Student: The target is a carph-isopro domain-containing protein from Hyphomicrobiales.

Target sequence: MDTVSDIFDALNGPAAIARALDVKPSTASEMKRRGAIPGEYWAQLVEHARSVGCEEISYELIARIHAKAKGRLPPSMMAEEMSA

Starting nanobody sequence: DVQLVESGGGLVQAGGSLRVSCAASGRTSDISSMGWFRQAPGKEREFVAAIILSIGNTYYADSVKGRFTISRDSAKNTVYLQMNSLKPEDTAVYYCAAREPGSGGPLYDPNAYQYWGQGTQVTVSS

Here is the predicted structure of the unmutated complex.
């Protein structure tokens, strides 16, 4: 699993993710199109993935996917962004 | 409009359990998620738990994970917070909150919620 689009596919698409994040469907579609999930939603996304048996979708995976897309995100900064 | 009424607060010993309830009335089709927040004297209101009503997903503050359970009775538009293994630091006024569909923002942010109850006091003695 290497991209935000792969996360969306594993979780049954933008509509399912919109319900899991409690956002508008267009907001979820835009996340997929841009290949970026705002850090404020990562806790909800991880919890949803666990509830449907997709436990490979973790904070670490999401952070690696976003770091790969940007080419330079350090793991320690991603941990701070996960804090409420 | 939507009205939220909390009940079930009280005094309980440390290590004990308590269940608080929040009944939603009015235009409940305007509610996508409900949550619990708490406020101790001299502190800011903090997130406790939330539930997305359509899918039943639940979310918890780290300080309460494993001890608190949010649930709903879909037939009555009521959410519950079961609080186990209570500690003196859980002492607070507990507020029920609800948000409209499409509000945006994360469930832990009190600014993402449009409707609030008046609160119910929970006091945990040592």
């Amino acid at each position: 699993m290497d991209t935000v689009s792969d996360i969306f596919d594993a979780l049954n698409g933008p509509a399912a993710i919109a319900r899991a994040l409690d956002v508008k469907p267009s907001t979820a579609s835009e996340m997929k199109r841009r290949g970026a999930i705002p850090g404020e939603y990562w806790a909800q996304l991880v919890e949803h993935a666990r509830s449907v048996g997709c436990e490979e979708i973790s904070y670490e995976l999401i952070a690696r996917i976003h770091a790969k897309a940007k080419g330079r995100l350090p793991p320690s900064m991603m941990a701070e962004e996960m804090s409420a | 409009d939507v009205q939220l009424v909390e009940s079930g607060g009280g005094l309980v010993q440390a290590g004990g359990s308590l269940r608080v309830s929040c009944a939603a009335s009015g235009r409940t089709s305007d509610i996508s998620s409900m949550g619990w927040f708490r406020q101790a004297p001299g502190k800011e209101r903090e997130f406790v738990a939330a539930i997305i009503l359509s899918i039943g997903n639940t979310y918890y503050a780290d300080s309460v994970k494993g001890r608190f359970t949010i649930s709903r009775d879909s037939a009555k538009n009521t959410v519950y917070l079961q609080m186990n293994s209570l500690k003196p630091e859980d002492t607070a006024v507990y507020y029920c909150a609800a948000r409209e569909p499409g509000s945006g923002g994360p469930l832990y942010d009190p600014n993402a919620y449009q409707y609030w109850g008046q609160g119910t006091q929970v006091t945990v003695s040592s």

Every structure and outcome here is a prediction, and none comes from measurement.

What does Ile31Leu+Ile52Leu do to the nanobody, numbering sequentially along its chain?

Tutor: The predicted effect is negative, so the starting design remains the incumbent, our best so far. Position 31 in CDR1 has no stable target contact with either residue. In CDR2, Leu52 rests against the target's Ala20 and Asp22, as isoleucine does, so the contacts leave the decline unexplained.

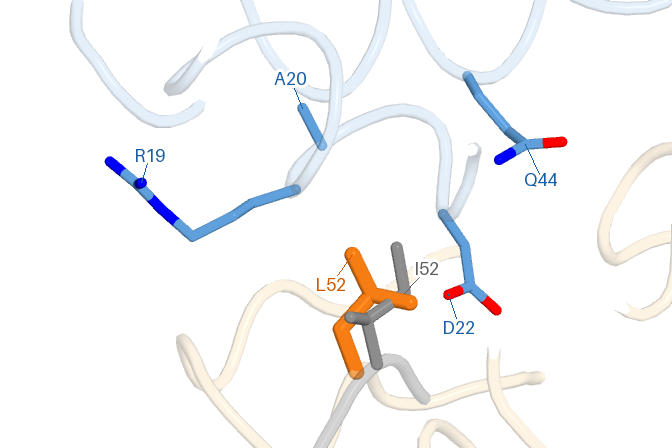
Ile52Leu near target Ala20 and Asp22, with the old side chain gray, the new one orange and target residues blue. Dashes in these pictures mark polar contacts in a single prediction; only those that persist from model to model count as bonds in the text.

Student: What about Ser33Ala+Ser54Asp?

Tutor: It scores about level with the incumbent and is not kept. In CDR1, alanine lacks the hydroxyl through which Ser33 hydrogen-bonds to the target's Asp22. In CDR2, Asp54 grazes the target's Arg19, where serine has no steady contact. A loss and a gain may cancel, or both may matter little.

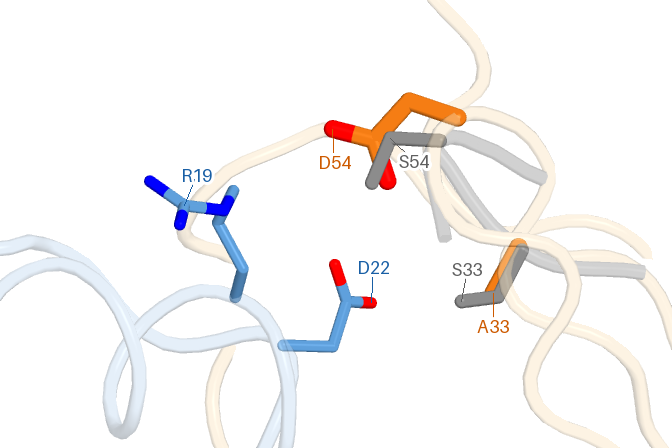
Ser33Ala+Ser54Asp with target Arg19 and Asp22.

Student: And Ser54Asp+Tyr59His?

Tutor: This scores above the incumbent and replaces it. Asp54 now forms a salt bridge with the positively charged Arg19 on a target helix. His59, also in CDR2, keeps tyrosine's packing against target Gln44 and Glu47 but loses its hydrogen bond to the backbone of target Ala20. The charge pair plausibly helps, though neither substitution is tested alone.

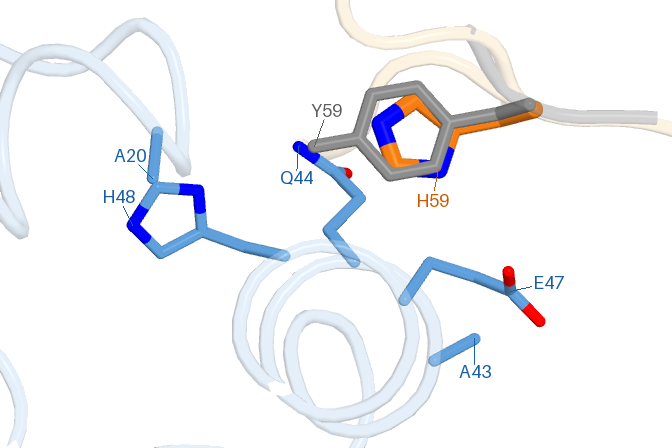
Tyr59His among target Ala20, Gln44, Glu47 and His48.

Student: How does Leu107Ser fare on that new incumbent?

Tutor: Its predicted effect is strongly negative. This CDR3 position keeps its backbone hydrogen bond to the target's Gln44, but the small, polar serine loses leucine's packing against that residue. The nonpolar bulk appears to matter in its own right, and Leu107 stays.

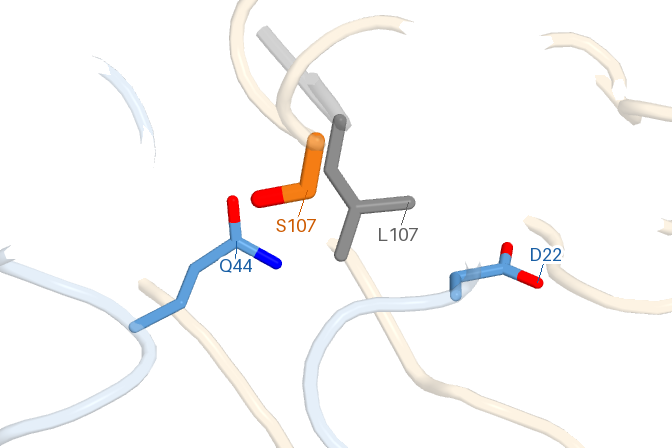
Leu107Ser beside target Asp22 and Gln44.

Student: What happens with Gly104Trp+Gly105Phe?

Tutor: It falls far below the incumbent. In CDR3, Gly104 brushes the target's Tyr41, and the Gly105 backbone hydrogen-bonds to it. The variant cannot be placed reliably on the target, so its contacts are unknown. Aromatic rings may crowd this stretch or prevent a bend that glycine allows.

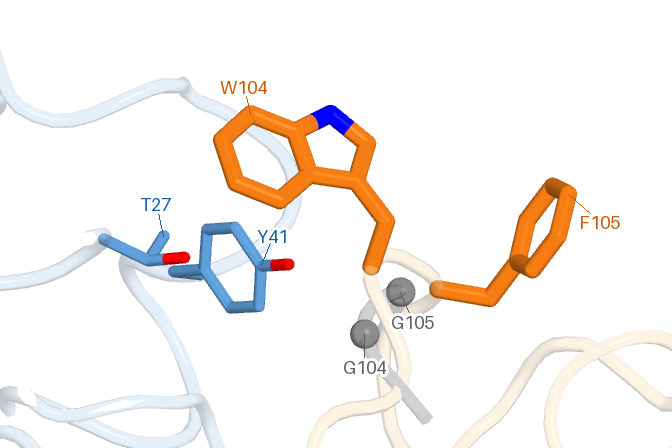
Gly104Trp+Gly105Phe laid onto the incumbent's pose, near target Thr27 and Tyr41.

Student: What does Ser32Val+Ile55Met give?

Tutor: A large negative predicted effect. In the incumbent, Ser32 of CDR1 hydrogen-bonds to target Asp22, and Ile55 of CDR2 lies against target Arg19. Valine removes the hydroxyl, while methionine is longer and more flexible than isoleucine. Either could hurt, and the modelled complex is too uncertain to say which.

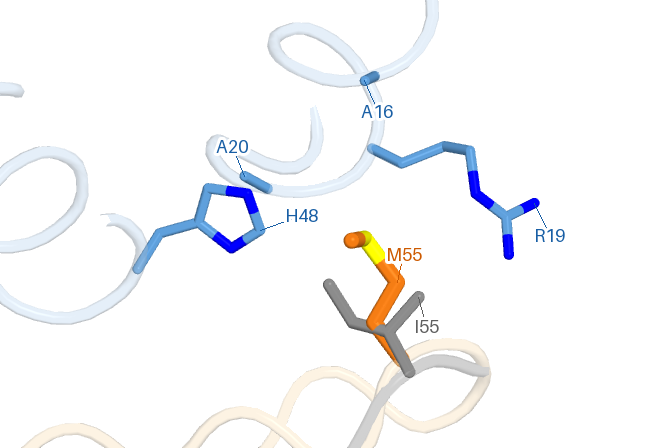
Ile55Met superimposed on the incumbent's pose, with target Arg19, Ala20 and His48.

Student: And Ser33Lys by itself?

Tutor: It scores far below the incumbent. Lysine might seem a natural partner for the target's acidic Asp22, but no dependable binding arrangement emerges. Ser33 is already within hydrogen-bonding reach of that residue, so a long side chain probably lacks room. That would fit the earlier tolerance of a pair containing Ala33.

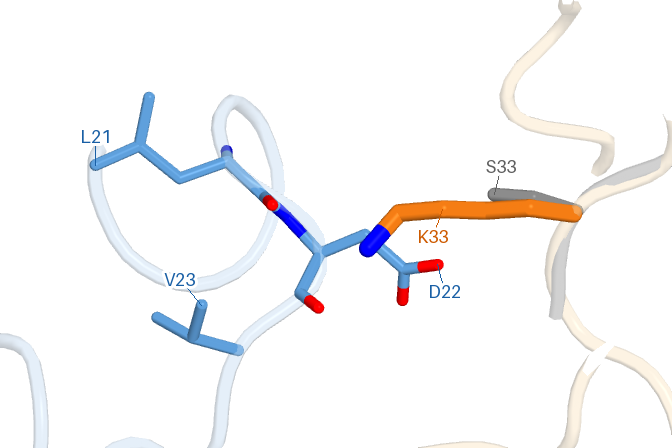
Ser33Lys laid onto the incumbent's pose, beside target Leu21, Asp22 and Val23.

Student: How about Ile55Leu+Gly102Ser?

Tutor: The predicted effect is neutral, and the incumbent stands. Leu55 preserves the packing against target Arg19 and also reaches target Ala20. In CDR3, Ser102 only skims the target's Lys24, as glycine does. Similar chemistry at 55 and a marginal contact at 102 may explain the tolerance.

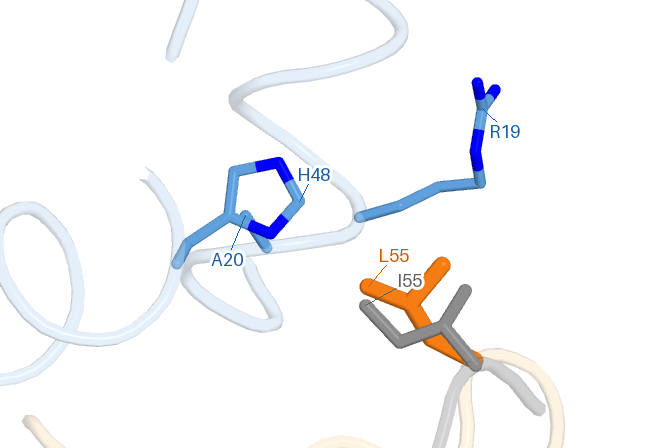
Ile55Leu with target Arg19, Ala20 and His48.

Student: What comes of Ile52Leu+Gly105Ser?

Tutor: The prediction is strongly negative. The incumbent has Ile52 against target Ala20 and Asp22, and the Gly105 backbone bonded to target Tyr41, whereas the variant's placement is uncertain. Both positions have figured in earlier losing pairs, so altered branching at 52 or lost flexibility at 105 could be responsible.

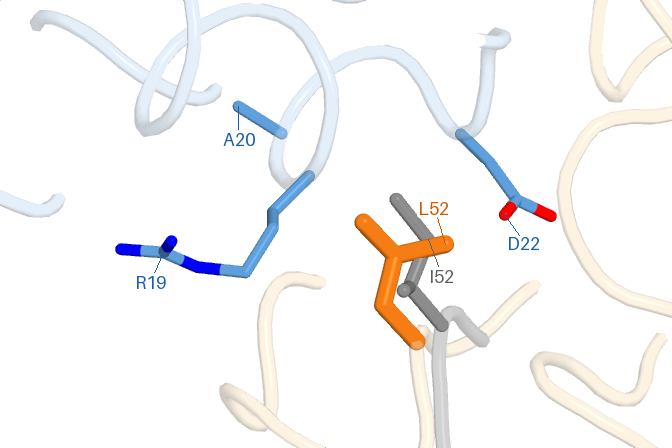
Ile52Leu beside target Arg19, Ala20 and Asp22.

Student: And the trial of Ser32Arg+Asp54Leu?

Tutor: It lands far below the incumbent. Bulky arginine replaces the serine bonded to target Asp22, and leucine cannot keep the salt bridge to target Arg19. Either loss is a reasonable suspect, but there is no trustworthy structure to show the new contacts.

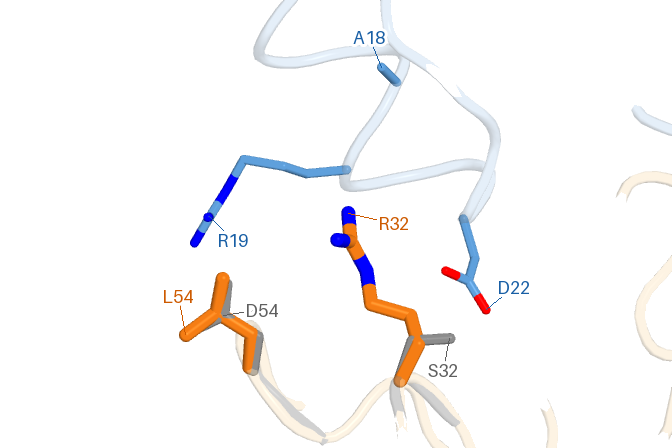
Ser32Arg+Asp54Leu overlaid on the incumbent's pose, near target Arg19 and Asp22.

Student: What does Glu100Thr+Gly102Asp do?

Tutor: The predicted effect is positive, and both substitutions carry forward. Position 100 in CDR3 has no steady target contact before or after, and Asp102, like glycine, only grazes target Lys24. Between them, however, Pro101 now settles against Val23 and Lys24 in a target loop. The benefit may therefore come indirectly, through the shape of CDR3.

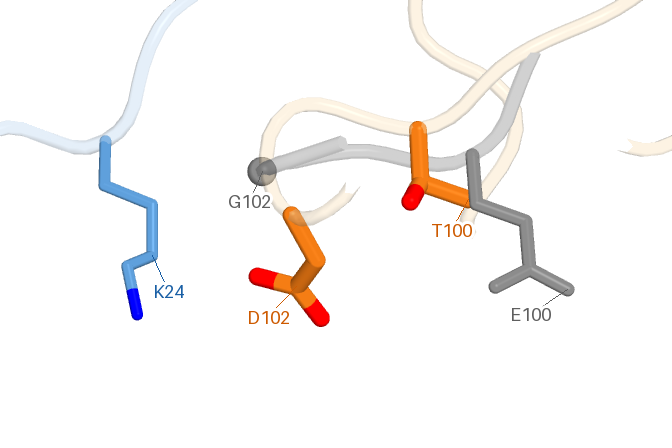
Glu100Thr+Gly102Asp with target Lys24.

Student: How does Ser33Thr+Gly105Arg compare?

Tutor: It scores far below the new incumbent. Threonine retains a hydroxyl and the hydrogen bond to target Asp22. Arg105 loses the backbone bond to target Tyr41 and hardly meets it, although Gly104 picks up such a bond. This suggests an unfavorable loop rearrangement, without clearing Thr33 of a role.

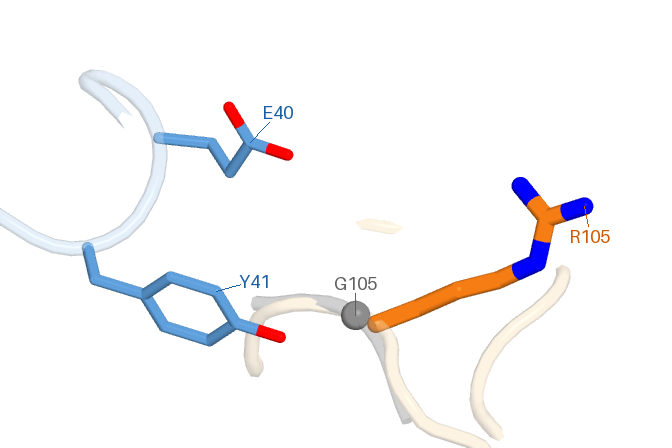
Gly105Arg near target Glu40 and Tyr41.

Student: What about Ile55Val?

Tutor: Its predicted effect is negative, so isoleucine stays. Valine, one carbon smaller, still leans on target Arg19, but Pro101 loses its packing against target Val23 and Lys24. Trimming this side chain may subtly change how the whole nanobody sits.

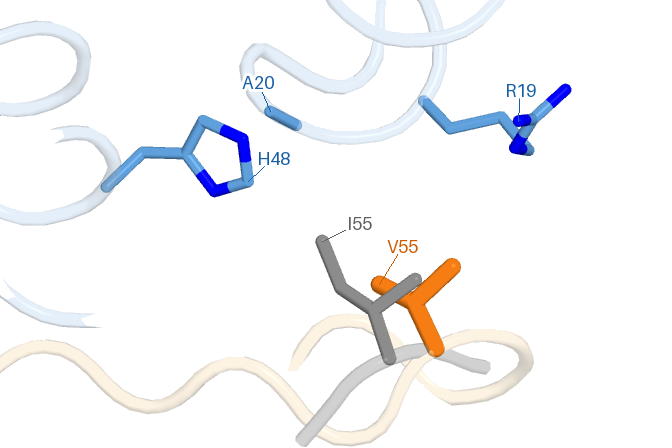
Ile55Val beside target Arg19, Ala20 and His48.

Student: And Asp102Arg?

Tutor: It roughly ties with the incumbent, which keeps Asp102. Both side chains make only glancing contact with target Lys24. Since reversing the charge changes so little, attraction to that lysine is unlikely to explain the earlier gain from Glu100Thr+Gly102Asp.

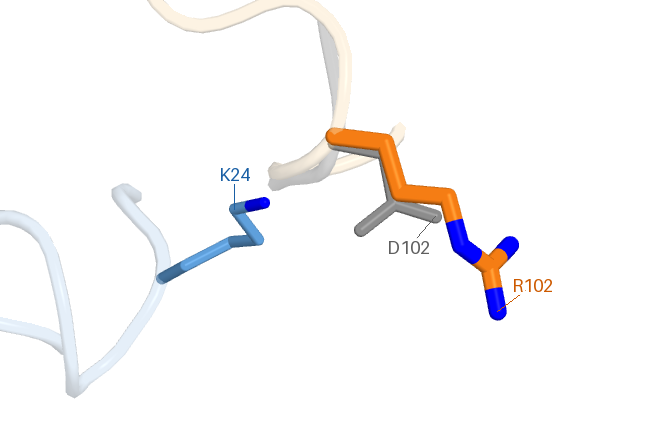
Asp102Arg next to target Lys24.

Student: What happens with Pro110Ile?

Tutor: It scores above the incumbent and takes its place. Neither residue at this CDR3 position has a lasting target contact. Elsewhere, His59 gains a hydrogen bond to target Glu47 while giving up packing against target Gln44, and Arg99 adds packing against target Asp22. Removing proline's backbone constraint may let the loop settle differently, though that is an inference.

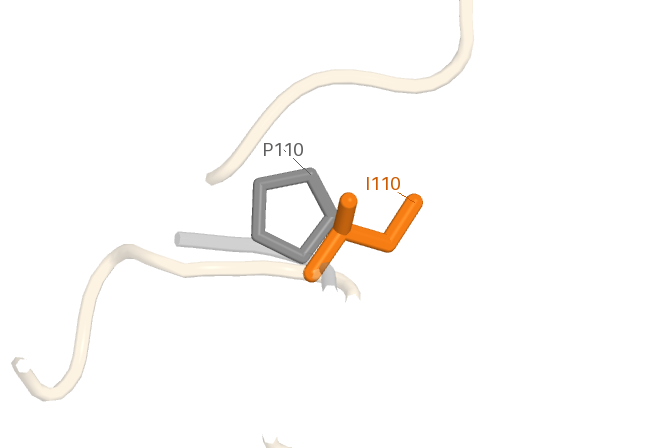
Pro110Ile, with no target residue close enough to be drawn.

Student: How does Asp54Lys+His59Arg fare?

Tutor: The predicted effect is large and negative. Asp54 by now only brushes target Arg19, but lysine would bring like charges together. Arginine could in principle pair with target Glu47, yet may be too long for the space where histidine bonds to it. Both ideas are tentative, because the variant has no reliable docked position.

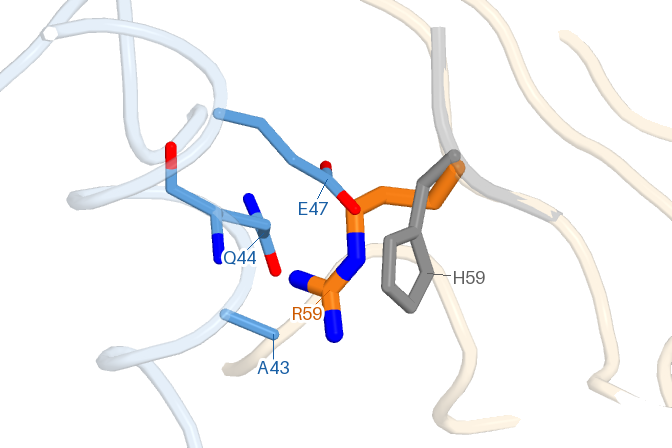
His59Arg laid onto the incumbent's pose, with target Ala43, Gln44 and Glu47.

Student: What about Ser32Arg+Leu107Ile?

Tutor: It scores far below the incumbent. Arg32 exchanges serine's hydrogen bond for a salt bridge to target Asp22 and a bond to the backbone of target Val23. Asp102 also gains a salt bridge to target Lys24. However, Ile107 holds target Gln44 without leucine's contact with target Asp22, and Pro101 loses its packing. The added polar contacts apparently cannot make up for a poorer fit.

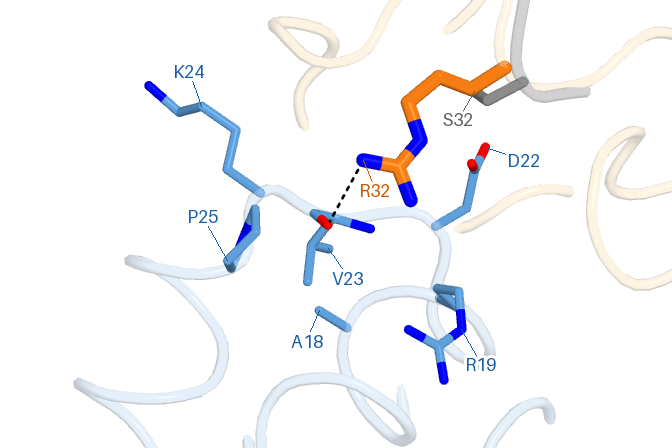
Ser32Arg among target Arg19, Asp22, Val23 and Lys24.

Student: And Asp54Gln+Pro106Asp?

Tutor: The prediction is sharply negative. Glutamine removes the charge near target Arg19. In CDR3, Pro106 nestles against target Glu40 and Tyr41, and aspartate would replace its rigid ring with a negative charge near that glutamate. Repulsion is plausible, but the variant's contacts cannot be modelled with confidence.

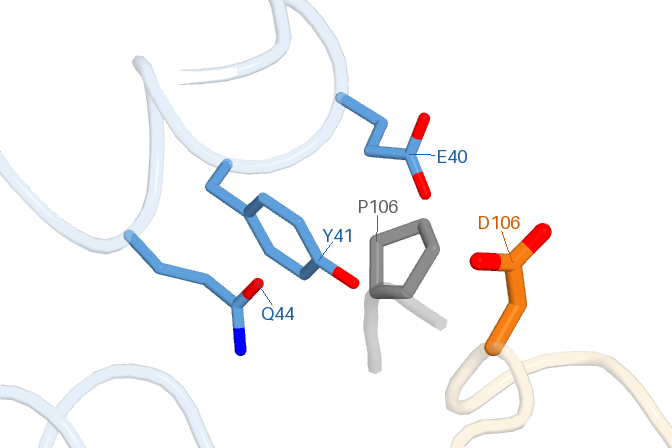
Pro106Asp near target Glu40, Tyr41 and Gln44.

Student: Which design is best overall?

Tutor: The incumbent carrying Ser54Asp+Tyr59His+Glu100Thr+Gly102Asp+Pro110Ile. It scores far above the start, and its interface is predicted with confidence.

Final sequence: DVQLVESGGGLVQAGGSLRVSCAASGRTSDISSMGWFRQAPGKEREFVAAIILDIGNTHYADSVKGRFTISRDSAKNTVYLQMNSLKPEDTAVYYCAARTPDSGGPLYDINAYQYWGQGTQVTVSS

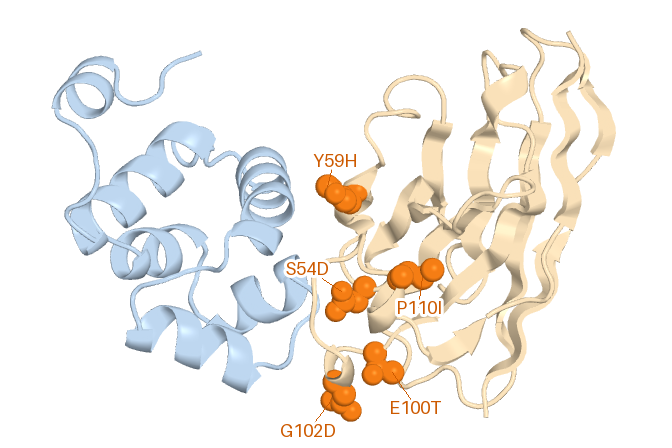
The whole final complex, with the target pale blue, the binder pale orange and side chains that differ from the start as orange spheres.

Student: So what does this target want from a binder?

Tutor: The predictions favor surrounding the target's loop residue Asp22 with small hydrogen-bond donors at binder positions 32 and 33, a salt bridge from Arg99, and packing from Ile52 and Leu107. Near the target's Arg19, they favor isoleucine or leucine at 55 over valine, and possibly aspartate at 54, although its salt bridge comes and goes.

Along the target's helical surface from Glu40 to His48, the favored binder uses the Gly105 backbone to bond to Tyr41, Pro106 to cover Glu40 and Tyr41, and Leu107 to press against Gln44. Its polar His59 and Asn57 hydrogen-bond to target Glu47 and His48, respectively. CDR3 shape seems to count too: gains accompany Pro101 packing against target Val23 and Lys24, and isoleucine at 110, away from the interface. Position 102 accepts either charge.

The predictions argue against lysine at 33 and serine at 107. On the weaker evidence of paired substitutions, they also discourage replacing Ser32, Ile52, Gly105 or Pro106, or placing long basic side chains at 54 and 59.